Engineer: A loop glutamate, met by both a lysine and a tyrosine of the nanobody, marks this site on a DUF5666 domain-containing protein from an unclassified Anaeromyxobacter. Numbering is sequential along each chain.

Target: MKRTRTLTLLATLLTAPAAAAHEQGGRAMGVVESVTAQQLVVKTADGHSVAFTVTPETRFFRGEKPARREDVQVGQRAVIRGTHVGERLRADTVKLGAEKAPR

Starting nanobody: QVQLVESGGGSVQAGGSLRLSCAASGSISSLVYMGWYRQAPGKQRELVAAIALGVFISYADFVKGRFTISRDNAKNTVYLQMNSLKPEDTAVYYCKAKKDYLPLGESSEPYWGQGTQVTVSS

Structure prediction before any mutation:
Amino acid sequence: MKRTRTLTLLATLLTAPAAAAHEQGGRAMGVVESVTAQQLVVKTADGHSVAFTVTPETRFFRGEKPARREDVQVGQRAVIRGTHVGERLRADTVKLGAEKAPR
Amino acid sequence: QVQLVESGGGSVQAGGSLRLSCAASGSISSLVYMGWYRQAPGKQRELVAAIALGVFISYADFVKGRFTISRDNAKNTVYLQMNSLKPEDTAVYYCKAKKDYLPLGESSEPYWGQGTQVTVSS
């Protein structure tokens, strides 16, 4: 069985996601590449794209002030604190840099 | 291309320990995801432990604190320390790696190692 497509693994992951949610959290930094109601993708400094799941519990900040998901813009720097859940990363907090700098 | 080589498997008595290693080589400077999977005869391959971006860790429920995943970023090597082994842990253990961490349809295909046998006798 050498099916490496994630479709099969995705179905398996959906059946057991919550049990591993609190093993170890961490922080990642990147530039926002895309954002939707369910997903935030950042590009890390070494050029890799990483998706984080956005949930209703995900908190957003700009600097030290609360923000909303709708405030996120492509091209902004972001620091994400998250949790690895199965084969997915969940965003717990998203700290945006100051407003997108000109230049 | 990326090549993954597992090592450290073998036979042990129940209650024993093994340490698996997975070394990544080839045209990669960093992998964003590395994980251990296992497959026992007649069963589906299942996640054991994973580490993403070197810092985000998860374990399958059946691990129950017996296994520890870690990564040496300088060597692109991931380890699985397996303690308190049980006969139910008997399986081929596979290493998986990915260069991105994107949804299905947007991500590159994962890389897989050849597997290493772990056998736990009662």
């Amino acid at each position: 069985m050498k099916r490496t497509r994630t479709l099969t693994l995705l179905a398996t992951l959906l059946t057991a996601p919550a049990a591993a949610a609190h093993e170890q959290g961490g922080r990642a930094m990147g530039v926002v590449e895309s954002v939707t109601a369910q997903q935030l993708v950042v590009k890390t400094a070494d050029g890799h794209s990483v998706a984080f799941t956005v949930t209703p519990e995900t908190r957003f900040f700009r600097g030290e002030k609360p923000a909303r998901r709708e405030d996120v813009q492509v091209g902004q720097r972001a620091v994400i604190r998250g949790t690895h859940v199965g084969e997915r990363l969940r965003a717990d907090t998203v700290k945006l840099g100051a407003e997108k700098a000109p230049r | 291309q990326v090549q993954l080589v597992e090592s450290g498997g073998g036979s042990v008595q129940a209650g024993g320990s093994l340490r698996l290693s997975c070394a990544a080589s080839g045209s990669i400077s960093s992998l964003v995801y590395m994980g251990w999977y296992r497959q026992a005869p007649g069963k589906q391959r299942e996640l054991v432990a994973a580490i993403a971006l070197g810092v985000f860790i998860s374990y399958a429920d059946f691990v129950k604190g017996r296994f520890t995943i870690s990564r040496d970023n300088a060597k692109n090597t991931v380890y699985l320390q397996m303690n308190s082994l049980k006969p139910e842990d008997t399986a081929v253990y596979y290493c998986k790696a990915k260069k991105d961490y994107l949804p299905l349809g947007e991500s590159s295909e994962p890389y897989w190692g050849q597997g290493t046998q772990v056998t736990v006798s009662s």

Analyst: All structures and outcomes here are model predictions, untested by experiment. That glutamate is target Glu87, which forms a salt bridge with binder Lys96 and a hydrogen bond with framework Tyr37. CDR2 lies against the target's strands, while CDR3 pairs backbone to backbone with one of them.

Engineer: How do Tyr33→Asn, Tyr59→Met and Tyr101→Asn fare, one in each binder CDR?

Analyst: The candidate ranks lower, with no reliable placement. Tyr101 pairs with target Ser49 and Ala51 and rests against Val50, His84 and Leu89. The other tyrosines contribute fewer contacts, but the effects cannot be separated.

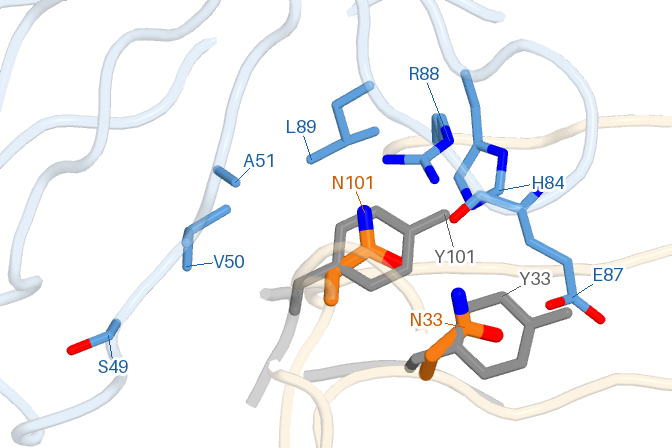
Tyr101→Asn and Tyr33→Asn near target Val50, His84 and Glu87, with old side chains gray, new ones orange and target residues blue. Here and below, any dashes link polar atoms that lie close in one sampled model; the text follows the consensus of the predictions, so the two can differ.

Engineer: And Tyr33→Lys, Tyr59→Arg and Lys99→Leu?

Analyst: The modelled interface deteriorates sharply. In the parent sequence, Tyr59 touches target Glu23 and Lys99 makes a backbone hydrogen bond to target His48. The replacements' contacts are uncertain.

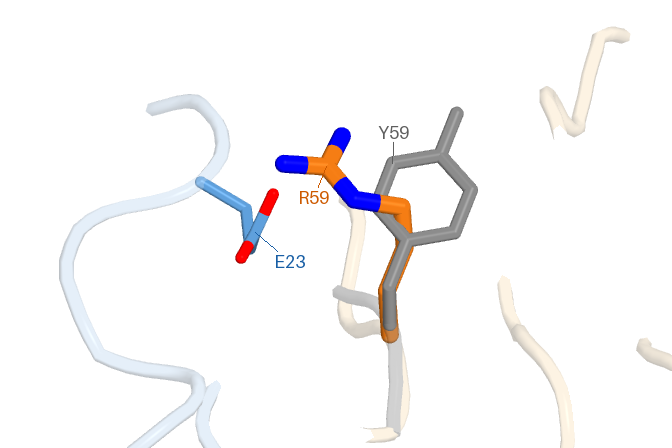
Tyr59→Arg overlaid on the parent pose, beside target Glu23.

Engineer: What about Ser29→Phe, Leu53→Trp and Tyr101→Val?

Analyst: This ranks higher and becomes the parent sequence, with a shifted pose. In CDR2, Leu53 reaches only target Val50, whereas tryptophan also covers Ala28, Met29, Gly30, Val42, Thr44 and Phe52. Val101 loses the tyrosine's side-chain hydrogen bonds but keeps the strand pairing, and position 29 makes no lasting contact either way. The broad indole plausibly suits that largely nonpolar patch, though no candidate isolates its contribution.

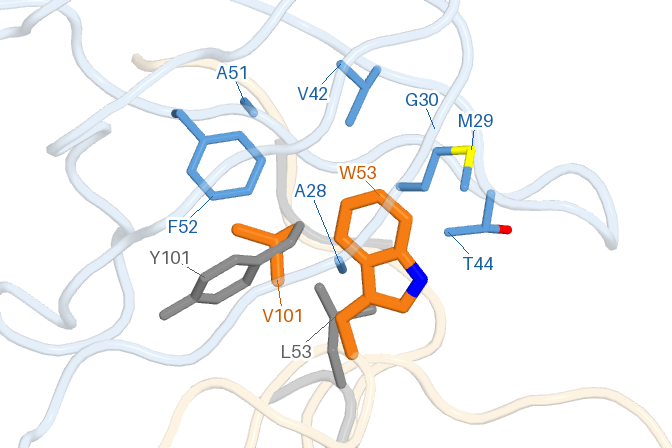
Tyr101→Val and Leu53→Trp with target Ala28, Val42, Ala51 and Phe52.

Engineer: What does Gly105→Leu do in CDR3?

Analyst: It is strongly disfavored by the calculation. Gly105 has no persistent target partner, so contacts don't explain this. The loop may need glycine's backbone freedom.

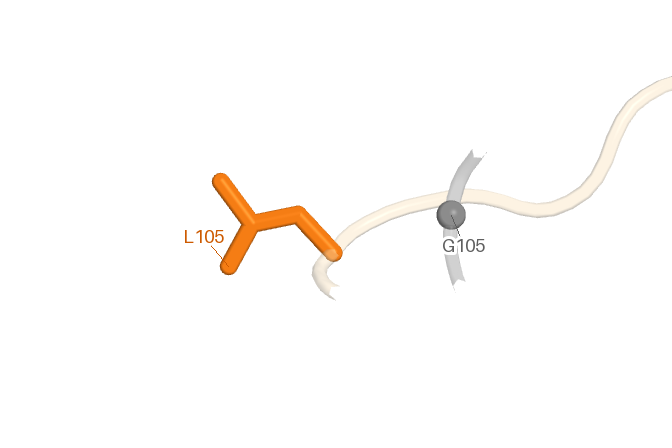
Gly105→Leu, with no target residue close enough to draw.

Engineer: And Ser30→Tyr in CDR1?

Analyst: It ranks far lower. Ser30 hydrogen-bonds to target Asp46 and, through its backbone, to His48. The candidate has no dependable pose, perhaps because a bulky ring cannot fit this polar spot.

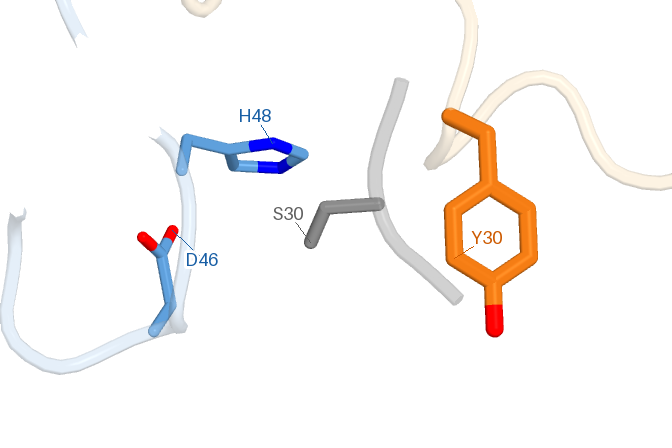
Ser30→Tyr beside target Asp46 and His48.

Engineer: How about Tyr33→Phe, Ile51→Val and Phe56→His?

Analyst: Together they are predicted to be very damaging. Phe56 in CDR2 lies across target Gly26, Arg27, Ala28, Phe52 and Leu89, where a smaller, polar ring may fit poorly. However, Tyr33 contacts target His84 and Glu87, and Ile51 grazes His84, so either could contribute.

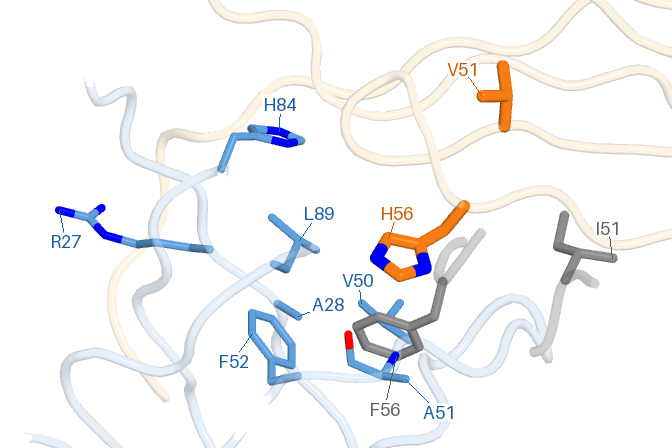
Phe56→His and Ile51→Val with target Ala28, Phe52, His84 and Leu89.

Engineer: What happens with Ser58→Gly in CDR2?

Analyst: The modelled interface improves greatly, and the substitution is carried forward. Serine sits against target His84, which glycine only brushes. Framework Tyr37 and Leu47 now settle onto target Glu87 and Gly86 respectively, while some contacts lapse, including binder Asp100's hydrogen bond to target His48. Removing the side chain may let the framework seat better.

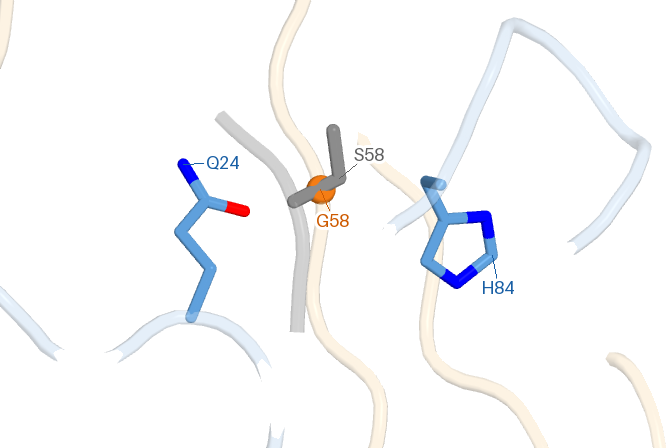
Ser58→Gly near target Gln24 and His84.

Engineer: And Trp53→Phe, Gly58→Ser and Lys99→Asn?

Analyst: That candidate ranks far lower and cannot be placed reliably. It reverses the favorable glycine substitution, shrinks the ring covering target Val42 and Val50, and alters a residue bonded to target His48. Each might cost something.

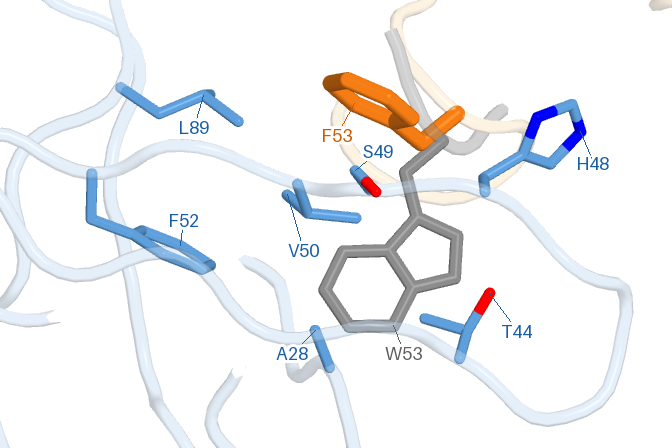
Trp53→Phe with target Ala28, Thr44, Val50 and Phe52.

Engineer: What of Phe29→Tyr, Ser30→Ile and Phe56→Arg?

Analyst: The calculation heavily disfavors them. Position 29 has no stable contact to lose, but isoleucine may crowd target His48, and arginine brings charge where Phe56 meets nonpolar target Phe52 and Leu89.

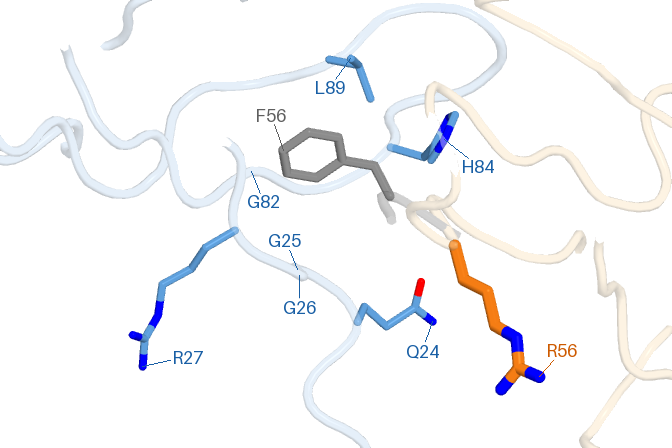
Phe56→Arg overlaid on the parent pose, near target Gly26, Arg27 and Leu89.

Engineer: How do Phe56→His, Asp100→Ser and Pro103→Leu compare?

Analyst: They rank far below the parent sequence. Asp100 only skims target Ser49, so likelier causes are changing Phe56's ring or Pro103, which rests on target Gln39 and Ala51.

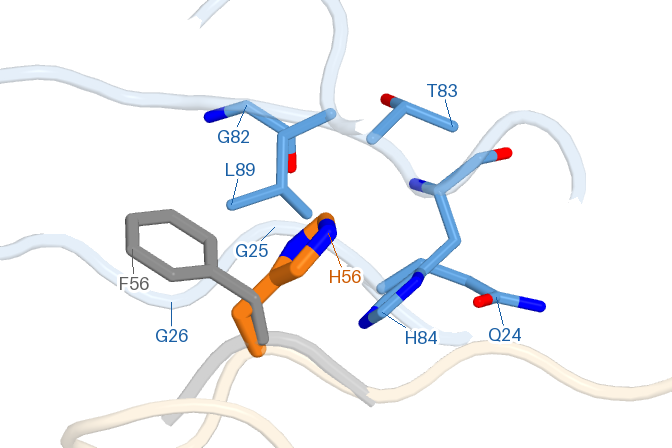
Phe56→His overlaid on the parent pose, near target Gly26, His84 and Leu89.

Engineer: And Pro103→Glu alone, in CDR3?

Analyst: The modelled interface deteriorates severely, leaving no trustworthy pose. A flexible, charged side chain may be a poor substitute for the compact ring against target Gln39 and Ala51.

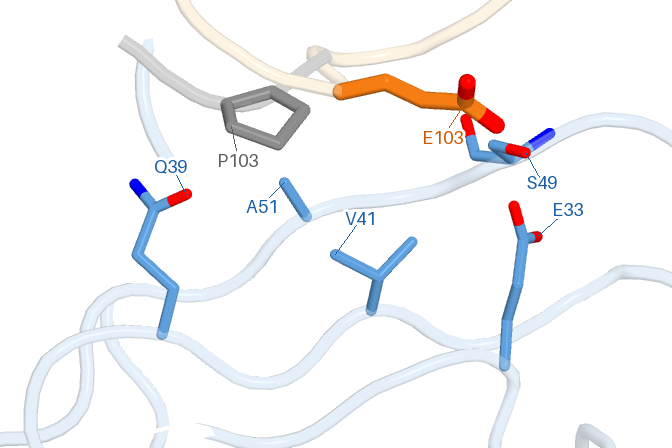
Pro103→Glu overlaid on the parent pose, near target Gln39, Val41 and Ala51.

Engineer: What about Pro103→Val?

Analyst: It too ranks far lower. Valine is small and nonpolar, so charge cannot explain both results. Proline probably holds the backbone in a shape that suits the target strand.

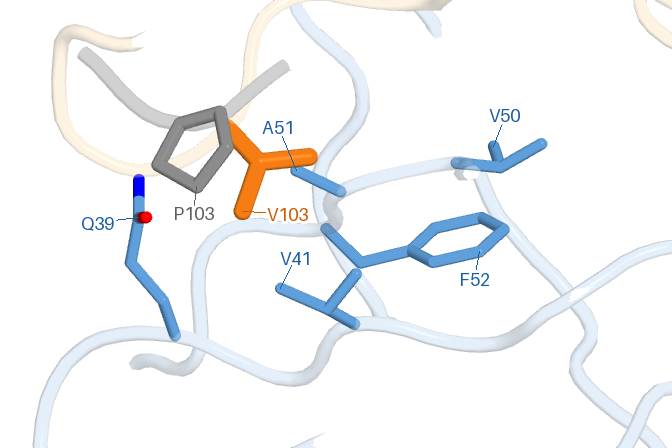
Pro103→Val overlaid on the parent pose, near target Gln39, Val41 and Ala51.

Engineer: How does Tyr33→Arg fare in CDR1?

Analyst: It is predicted to be highly damaging. Tyrosine leans on target Glu87, and although arginine offers the opposite charge, no convincing arrangement emerges. The ring's shape may matter more here.

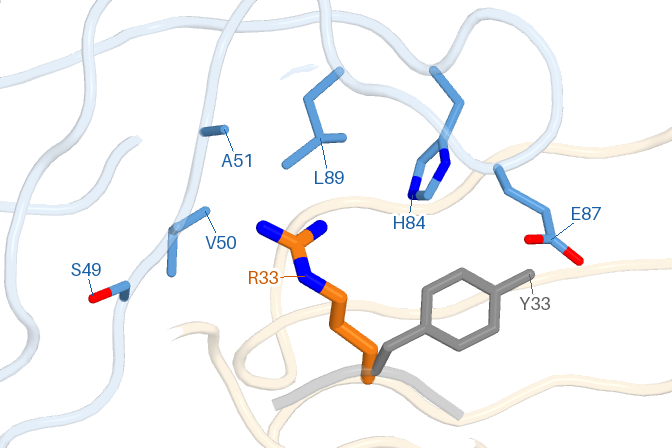
Tyr33→Arg overlaid on the parent pose, near target His84 and Glu87.

Engineer: And Ala52→Pro, Lys98→Met and Leu104→Phe?

Analyst: The set is strongly disfavored. Ala52 touches target Leu89, while Lys98 and Leu104 just graze target Glu87 and Arg88 respectively. Proline might distort CDR2 beside Trp53, but its effect isn't isolated.

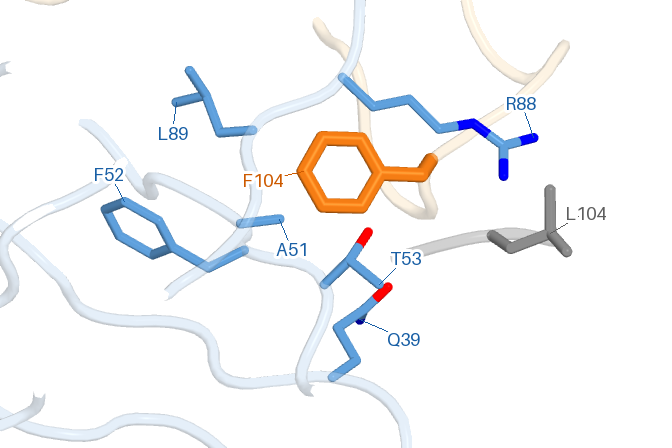
Leu104→Phe with target Gln39, Arg88 and Leu89.

Engineer: What about Tyr33→Arg with Tyr59→Gly and Leu102→Asn?

Analyst: This ranks far lower, as the arginine does alone. Tyr59 and Leu102 have only marginal contacts, with target Gln24 and the Ser49 strand, and replacing them brings no rescue.

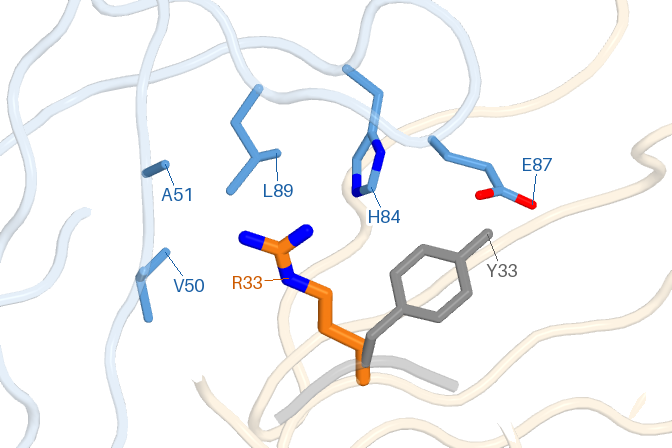
Tyr33→Arg overlaid on the parent pose, near target Val50, Glu87 and Leu89.

Engineer: And Ser30→Tyr, Ile51→Tyr and Asp100→Tyr?

Analyst: The modelled interface deteriorates badly. Ile51 and Asp100 scarcely reach the target, and Ser30→Tyr, already disfavored alone beside target His48, could be enough to explain it.

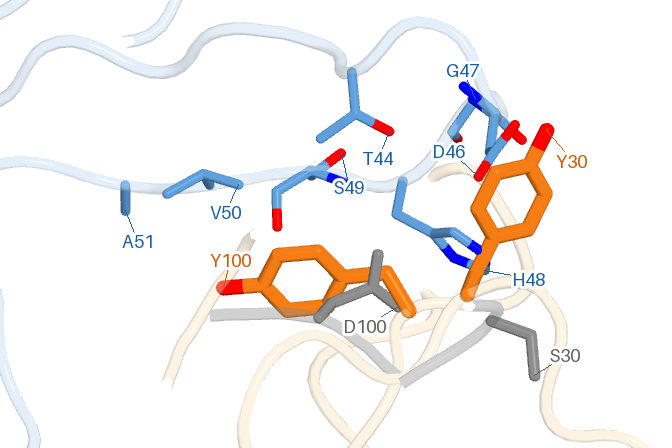
Ser30→Tyr and Asp100→Tyr overlaid on the parent pose, near target Asp46, His48 and Ser49.

Engineer: How about Val32→Gly, Tyr59→Lys and Asp100→Val?

Analyst: They rank much lower, with an unresolved pose. Glycine removes the CDR1 side chain resting on target His48, a plausible cause since the other two positions make only glancing contacts.

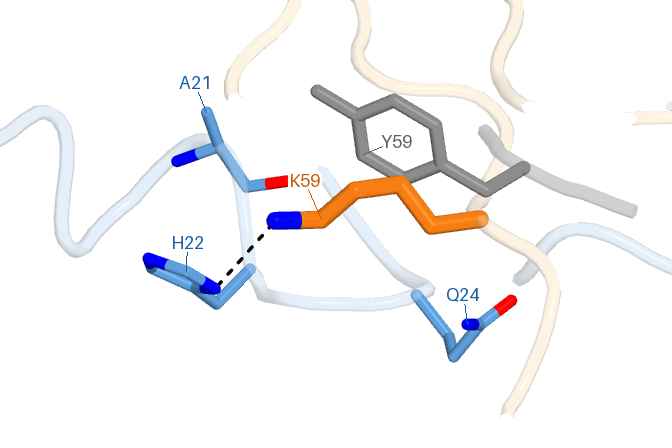
Tyr59→Lys near target Ala21, His22 and Gln24.

Engineer: What does Ala52→Val do in CDR2?

Analyst: It is predicted to be advantageous and is kept. Valine retains alanine's contact with target Leu89 and adds His84, probably filling a small space. Elsewhere, binder Asp100 regains its hydrogen bond to target His48, and Pro103 reaches target Val41.

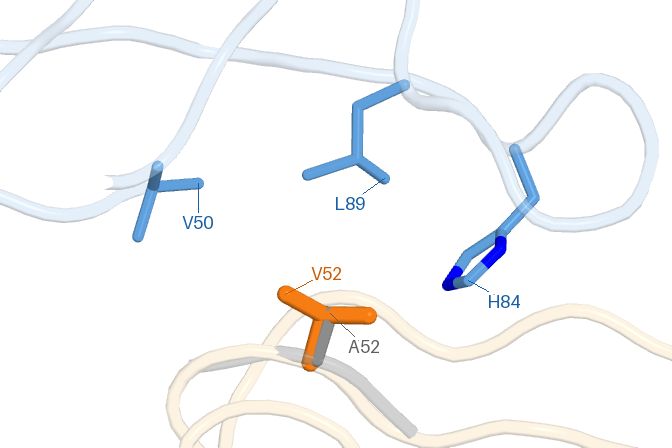
Ala52→Val with target Val50, His84 and Leu89.

Engineer: Which design ranks highest overall?

Analyst: That one, far above the start in the predictions. It carries Ser29→Phe, Ala52→Val, Leu53→Trp, Ser58→Gly and Tyr101→Val.

Final nanobody: QVQLVESGGGSVQAGGSLRLSCAASGSIFSLVYMGWYRQAPGKQRELVAAIVWGVFIGYADFVKGRFTISRDNAKNTVYLQMNSLKPEDTAVYYCKAKKDVLPLGESSEPYWGQGTQVTVSS

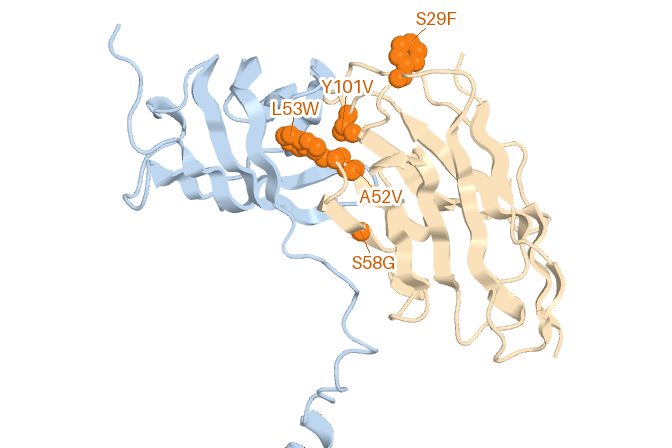
The final complex, target pale blue and binder pale orange, with side chains that differ from the start as orange spheres.

Engineer: So what does this target want from a binder?

Analyst: The predictions favor a nonpolar CDR2, with aromatic Trp53 and Phe56 across the target's strands, compact Val52 against target His84 and Leu89, and glycine at 58. In CDR3, they favor backbone pairing from position 101 to target Ser49 and Ala51, with proline at 103. Around that core, small, polar Ser30 meets target Asp46 and His48, while binder Tyr33, Tyr37 and Lys96 surround target Glu87.

Single substitutions argue against tyrosine at 30, arginine at 33, leucine at 105 and replacing Pro103. Polar or charged residues at 56 also look unfavorable, though that evidence comes only from combined substitutions.